The target is ferrous iron transport protein A from Agrococcus, or possibly one domain of it. Its binding site lies where a strand edge meets a neighbouring helix and loops.

Target sequence: MAIMSSTQRGTAPRAAHVATRRVRDDLWRVVSASGLALGYIARVEGPGGPAFESRRLLPGGTTLLPIGRGWSLDDALACFTGP

The binder is a 126-residue nanobody, which starts as: QVQLQESGGGLVQAGGSLTLSCAVSGLTSSNPPMGWFRQAPGKEREFVAAIAWSRDSTYYTDSVKGRFTISRDNAKNTVFLQMNSLKPEDTAVYYCAAGRRKTRYVYLSEEQYAYWGQGTQVTVSS

Computed backbone of the complex, before any changes:
Amino acid sequence: MAIMSSTQRGTAPRAAHVATRRVRDDLWRVVSASGLALGYIARVEGPGGPAFESRRLLPGGTTLLPIGRGWSLDDALACFTGP
Amino acid sequence: QVQLQESGGGLVQAGGSLTLSCAVSGLTSSNPPMGWFRQAPGKEREFVAAIAWSRDSTYYTDSVKGRFTISRDNAKNTVFLQMNSLKPEDTAVYYCAAGRRKTRYVYLSEEQYAYWGQGTQVTVSS
Repeated sequence: MAIMSSTQRGTAPRAAHVATRRVRDDLWRVVSASGLALGYIARVEGPGGPAFESRRLLPGGTTLLPIGRGWSLDDALACFTGP
Repeated sequence: QVQLQESGGGLVQAGGSLTLSCAVSGLTSSNPPMGWFRQAPGKEREFVAAIAWSRDSTYYTDSVKGRFTISRDNAKNTVFLQMNSLKPEDTAVYYCAAGRRKTRYVYLSEEQYAYWGQGTQVTVSS
């Protein structure tokens, strides 16, 4: 039964077993290996071009906390796997 | 083992400038992300500015954009906060903070920073 592997199309897994799924042009949902929603990454405009802000989903499931900012999607994704 | 030491605080007139420094020692990894936070009397500590090493990338809270500049001298393991056009609302104890390891991103929340300085007072008089 290998049907589950196709649900990750459009994103590449990262070494820390988190992945992104694009939900809008400027927004990605971050999920764990088990499919748990961890938060979101938003593309924002900045002085040096686009940047990516990582937002952690707090307990209760309705509040997002900005936790980091990277200058690539991969850098922003790393905010969910470290420190 | 890891120690952060702020300096450069003091009393300054509104419209004036100050440069804060943060000397970092004891790190096992070079050039972690660094940040400045501040705490005014009776308020929670708030994010001011952050800098990542690998991209030389910076981020500022809205109230300081265009007035404050964060920079780093990696050879001396020192981070600076240049504060221009100071306002009475900038009066606070300023804290330097460091992450555990080198990253190409910055942290926006206090919980992401592992190491903290003792703070330096900045007082802006009208």

All structures and binding outcomes described here are computed rather than measured. Numbering is sequential along each chain and follows no antibody scheme.

In the starting model, the binder's CDR3 pairs with the target strand through backbone hydrogen bonds, V106 with target R69 and L108 with target I67. Binder Y105 lies against the helix, while R104 and E111 form salt bridges with target D75 and R56, respectively. From CDR2, S57 rests on target W71 and Y59 on target R69.

## Mutant 1: Y59F

Y59F removes the hydroxyl from the CDR2 tyrosine that rests on target R69. Under this substitution, the predicted interface becomes neither stronger nor weaker. F59 keeps the contact, suggesting that the hydroxyl contributes little. The starting design remains the running best.

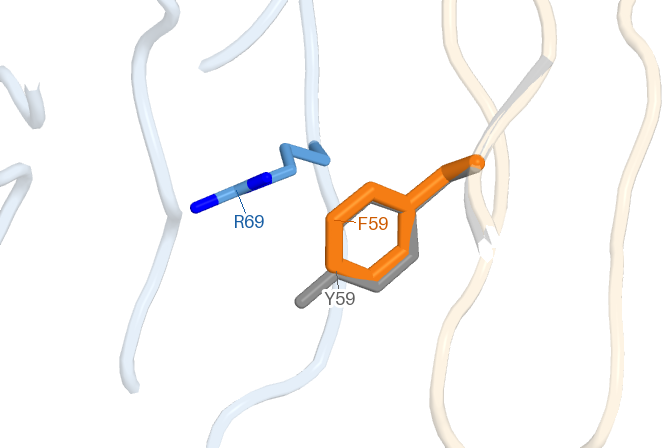
Y59F beside target R69, with the old side chain in gray, the new one in orange and the target in blue. These views use one predicted model apiece and draw its polar contacts as dashes; the text goes by what most predictions agree on, which may be fewer bonds.

## Mutant 2: R104H

R104H replaces the CDR3 arginine that forms a salt bridge with target D75. For this variant, the computed affinity holds steady. H104 only grazes target G70, W71 and D75, while binder Q112 gains a hydrogen bond to the backbone of target C79. The salt bridge appears dispensable, but the substitution is not kept.

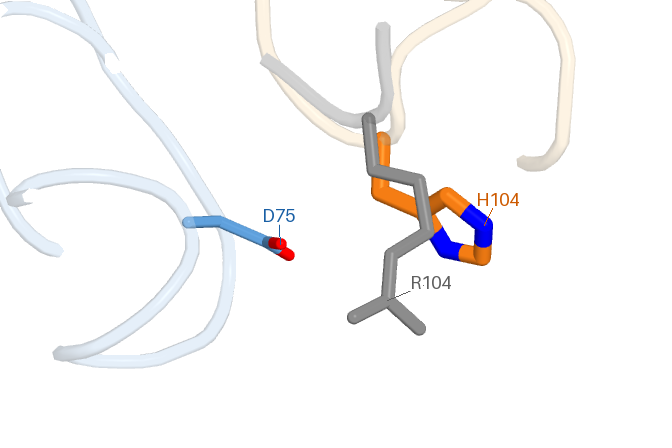
R104H beside target D75.

## Mutant 3: Y59E and R104S

Y59E puts an acid in place of the ring on target R69, and R104S shortens the side chain paired with target D75. As a variant of the running best, this mutant is predicted to be a stronger binder, and both substitutions are carried forward.

E59 stays against R69 and adds a salt bridge to it. S104 hydrogen-bonds to D75 through both backbone and side chain. Binder T103 also gains a hydrogen bond to D75, and binder Y105 gains bonds to target S54 and the F52 backbone, although packing against target A78 and E53 is lost. Charge pairing and a closer fit around D75 may both help, but this comparison cannot separate them.

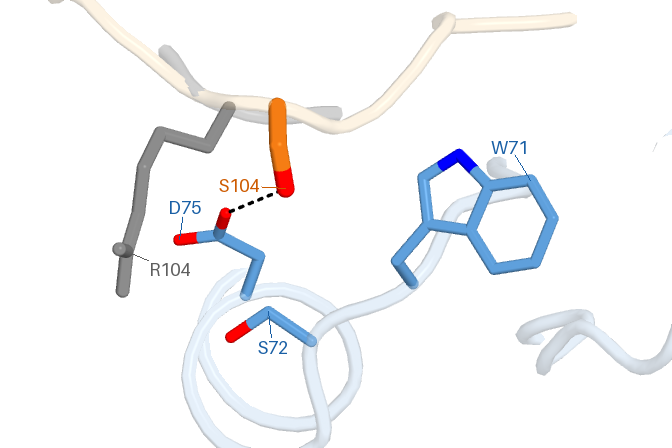
R104S with target W71, S72 and D75.

## Mutant 4: S109Y and Q112W

S109Y and Q112W place large aromatics at two CDR3 positions that touch target I67. After these substitutions, modelled binding deteriorates sharply, and neither is kept. No reliable bound structure emerges. Crowding near I67 is plausible, though either ring could be responsible.

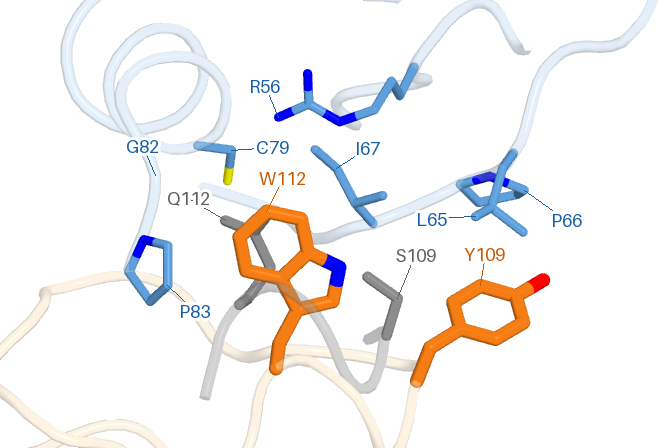
S109Y and Q112W with target residues including R56, I67 and C79.

## Mutant 5: L108R

L108R puts a charge in place of the CDR3 leucine that covers target P66, I67 and G68 and pairs with the I67 backbone. The substitution seems to diminish predicted affinity greatly and is discarded. The binder can no longer be placed with confidence, perhaps because a charged group is costly to bury against this largely nonpolar stretch.

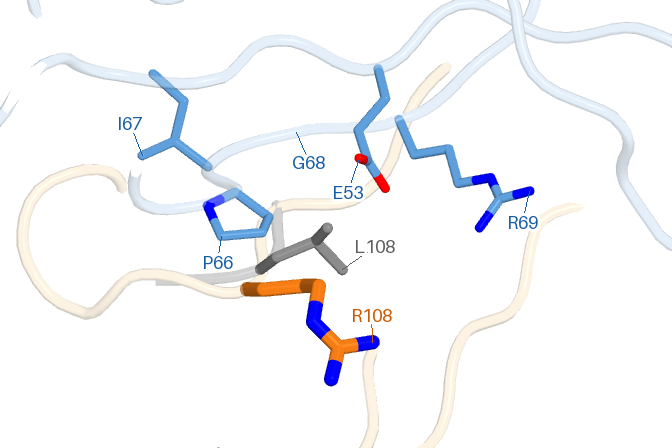
L108R with target E53 and P66 to R69.

## Mutant 6: L108Q

L108Q swaps the same leucine, over target P66 to G68, for a neutral amide. After L108Q, the expected affinity is much lower, so leucine stays. The bound arrangement is again uncertain. Glutamine is uncharged and near leucine in size, which suggests a need for hydrophobic packing beyond simply avoiding charge.

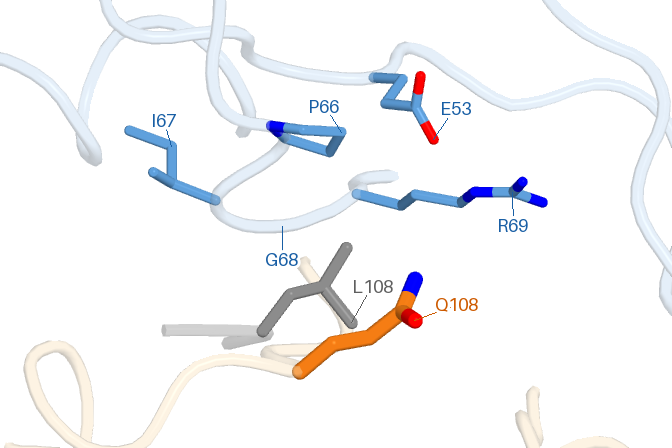
L108Q with target E53 and P66 to R69.

## Mutant 7: Y107F

Y107F removes the hydroxyl from the CDR3 tyrosine lying against target C79. Under Y107F, the modelled interface is about as strong as before, and the running best is unchanged. F107 still touches C79, so the ring probably supplies the useful contact.

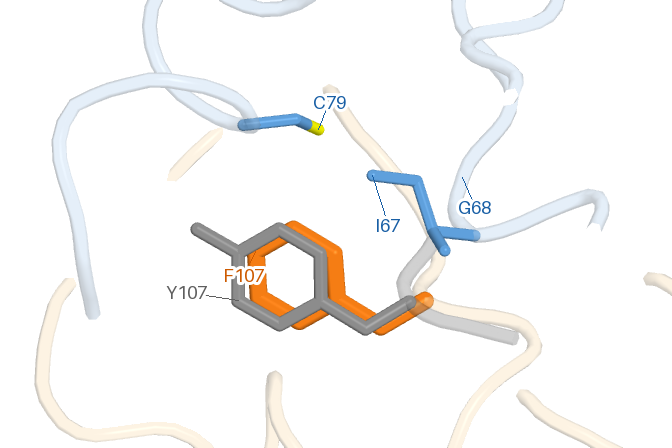
Y107F with target I67, G68 and C79.

## Mutant 8: S104R

S104R restores the original arginine where serine now hydrogen-bonds to target D75. For this variant, predicted affinity declines steeply, and serine is retained. No dependable complex is obtained. Arginine may disrupt the close hydrogen bonding around D75, yet the starting design accommodates it alongside Y59. Its cost therefore appears to depend on binder E59, for reasons the contacts do not reveal.

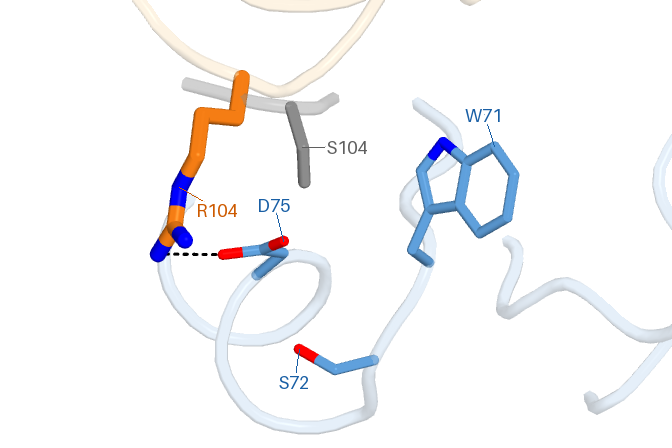
S104R with target W71, S72 and D75.

## Mutant 9: Y107R

Y107R exchanges the ring on target C79 for a flexible, positively charged side chain. Relative to the running best, this mutant is predicted to be a far weaker binder and is set aside. Its contacts cannot be assigned reliably. Since phenylalanine is tolerated here, the likely problem is trading a nonpolar ring for a charge beside the cysteine.

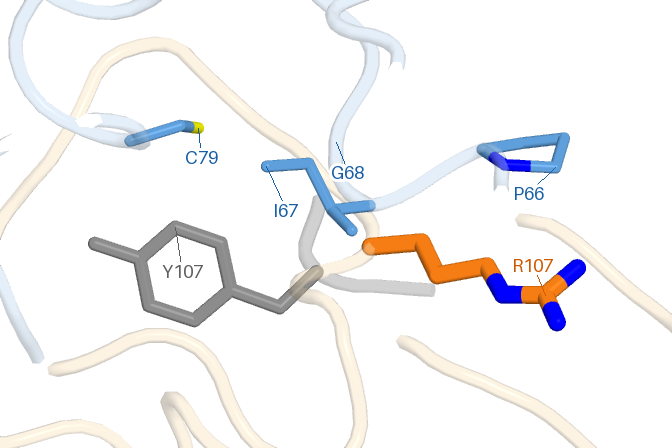
Y107R with target P66, I67, G68 and C79.

## Mutant 10: Y105F

Y105F alters the CDR3 ring nestled among target F52, G68, R69, G70, D75, A76 and C79, whose hydroxyl bonds to target S54 and the F52 backbone. After this substitution, computed binding improves, making this mutant the running best. F105 keeps the same packing partners without the hydrogen bonds. In this enclosed position, those bonds may not repay the cost of stripping water from the hydroxyl.

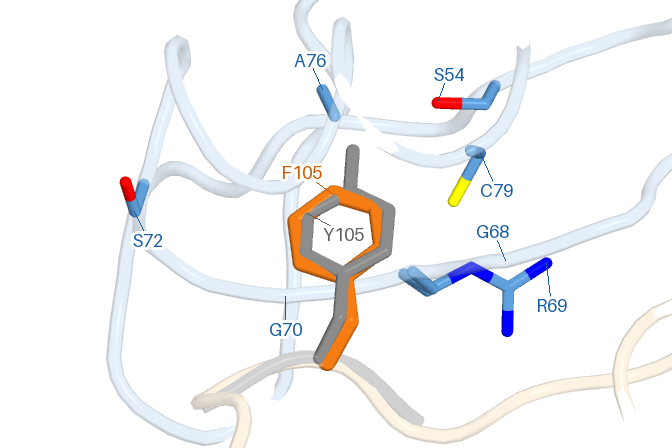
Y105F with target residues including S54, G68, A76 and C79.

## Mutant 11: T103S

T103S removes a methyl group from the CDR3 threonine that hydrogen-bonds to target D75. In the predictions, it seems to diminish affinity severely, and it is not adopted. No trustworthy pose results. Serine retains a hydroxyl, so the contacts alone do not explain the loss, though threonine's branching may hold that group or the loop in position.

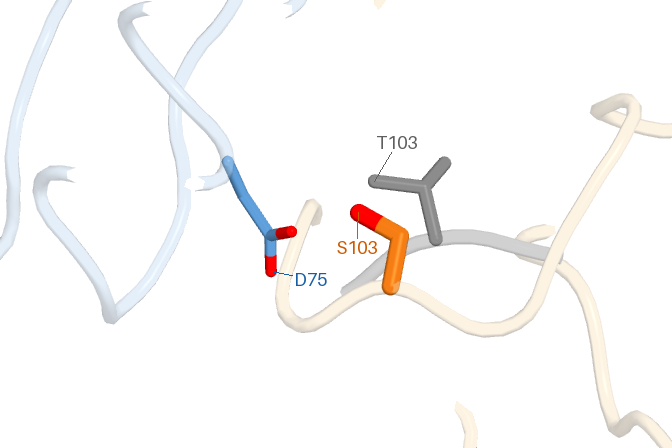
T103S beside target D75.

## Mutant 12: V106E

V106E introduces an acid at the CDR3 position whose backbone pairs with that of target R69. After V106E, modelled affinity is much lower, and valine stays. The binder's placement becomes uncertain, despite the positive charge nearby. Valine favours an extended strand, so glutamate may weaken the backbone pairing or leave a charge partly buried.

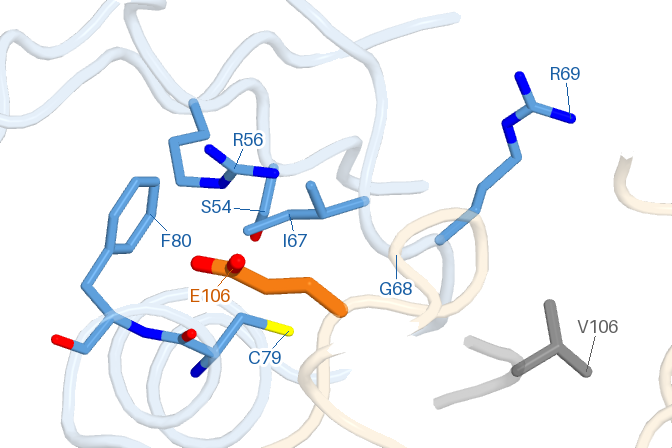
V106E with target residues including S54, R56, R69 and C79.

## Mutant 13: Y107R

Y107R again replaces the ring that touches target C79, now with F105 in the binder. Under this substitution, the predicted interface becomes far weaker, and the running best stands. As before, there is no credible bound model, suggesting that F105 cannot compensate for arginine here.

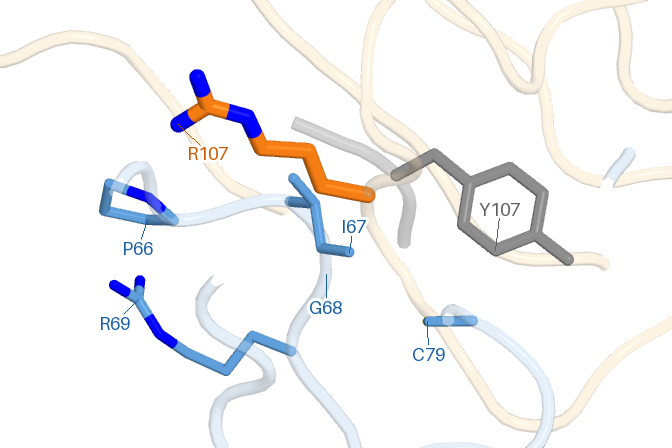
Y107R with target P66 to R69 and C79.

## Mutant 14: S109A

S109A removes the hydroxyl from the CDR3 serine that sits against target I67. For this variant, computed affinity improves, and it becomes the running best. A109 keeps the I67 contact, and binder R101 gains a hydrogen bond to the backbone of target A78. A methyl group probably suits the isoleucine better than a polar group does, and a shift in the loop may also contribute.

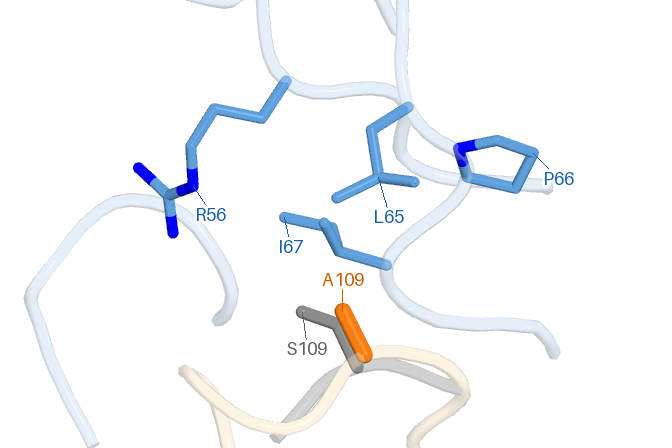
S109A with target R56, L65, P66 and I67.

## Mutant 15: L108I

L108I moves the branch point of the side chain covering target P66, I67 and G68. As a variant of the running best, it is expected to be a weaker binder and is not kept. I108 preserves the backbone bond to I67, and binder A109 gains one, but the packing at position 108 disappears. The loss is milder than with arginine or glutamine, suggesting that both hydrophobicity and leucine's shape matter.

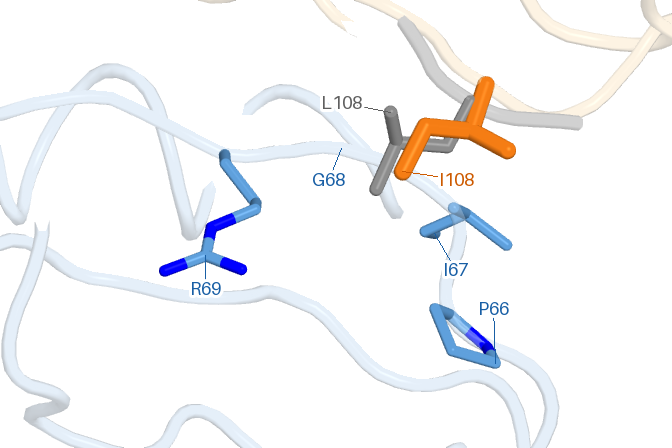
L108I with target P66, I67, G68 and R69.

## Mutant 16: F105Y and Y107R

F105Y returns a hydroxyl to the ring between the target's strands and helix, while Y107R replaces the ring on target C79. After these substitutions, predicted binding deteriorates greatly, and both are dropped. The complex cannot be modelled with confidence. Y107R is probably sufficient to explain this, since it causes a large loss alone with either ring at position 105.

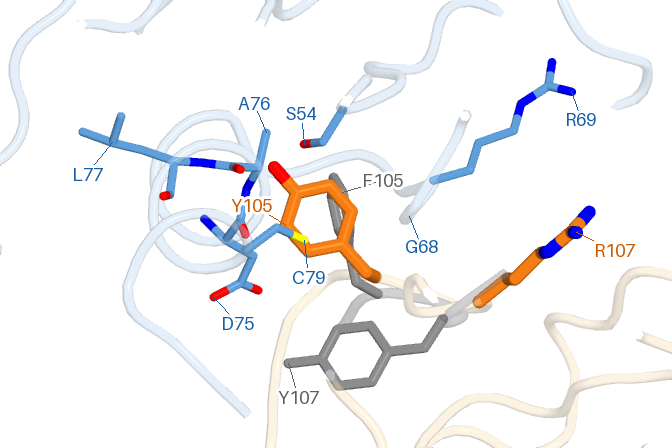
F105Y and Y107R with target residues including S54, G68, D75 and C79.

## The final design and what the target favours

Mutant 14 is the best design overall. It carries Y59E, R104S, Y105F and S109A, and is predicted to bind far better than the starting nanobody, with a confidently modelled interface.

Final sequence: QVQLQESGGGLVQAGGSLTLSCAVSGLTSSNPPMGWFRQAPGKEREFVAAIAWSRDSTEYTDSVKGRFTISRDNAKNTVFLQMNSLKPEDTAVYYCAAGRRKTSFVYLAEEQYAYWGQGTQVTVSS

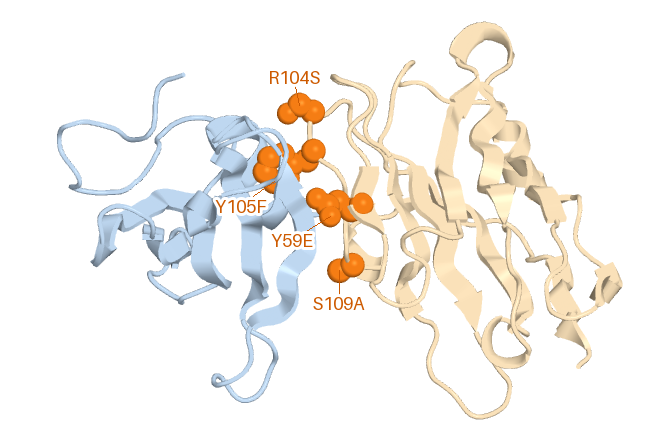
The final complex, with the target in pale blue, the binder in pale orange and the side chains that differ from the start as orange spheres.

The predictions favour a CDR3 that pairs with the backbone of target I67 and R69 and lays nonpolar side chains alongside. On the binder, this means phenylalanine at 105 between strands and helix, valine at 106, tyrosine or phenylalanine at 107 against target C79, leucine at 108 over target P66 to G68, and a small alanine at 109 against target I67.

Polar contacts are favoured around this core. Binder T103 and S104 hydrogen-bond to target D75, and E59 pairs with target R69, although its use is supported only together with S104. Binder R100 and R101 also reach the target's C-terminal residues, and R55 rests on target W71, but no mutant tests these positions.

The predictions argue against glutamate at 106, arginine at 107, polar or differently branched side chains at 108, and paired bulky aromatics at 109 and 112. They also disfavour serine at 103, arginine at 104 alongside E59, and a hydroxyl on the ring at 105, even though that hydroxyl can form hydrogen bonds.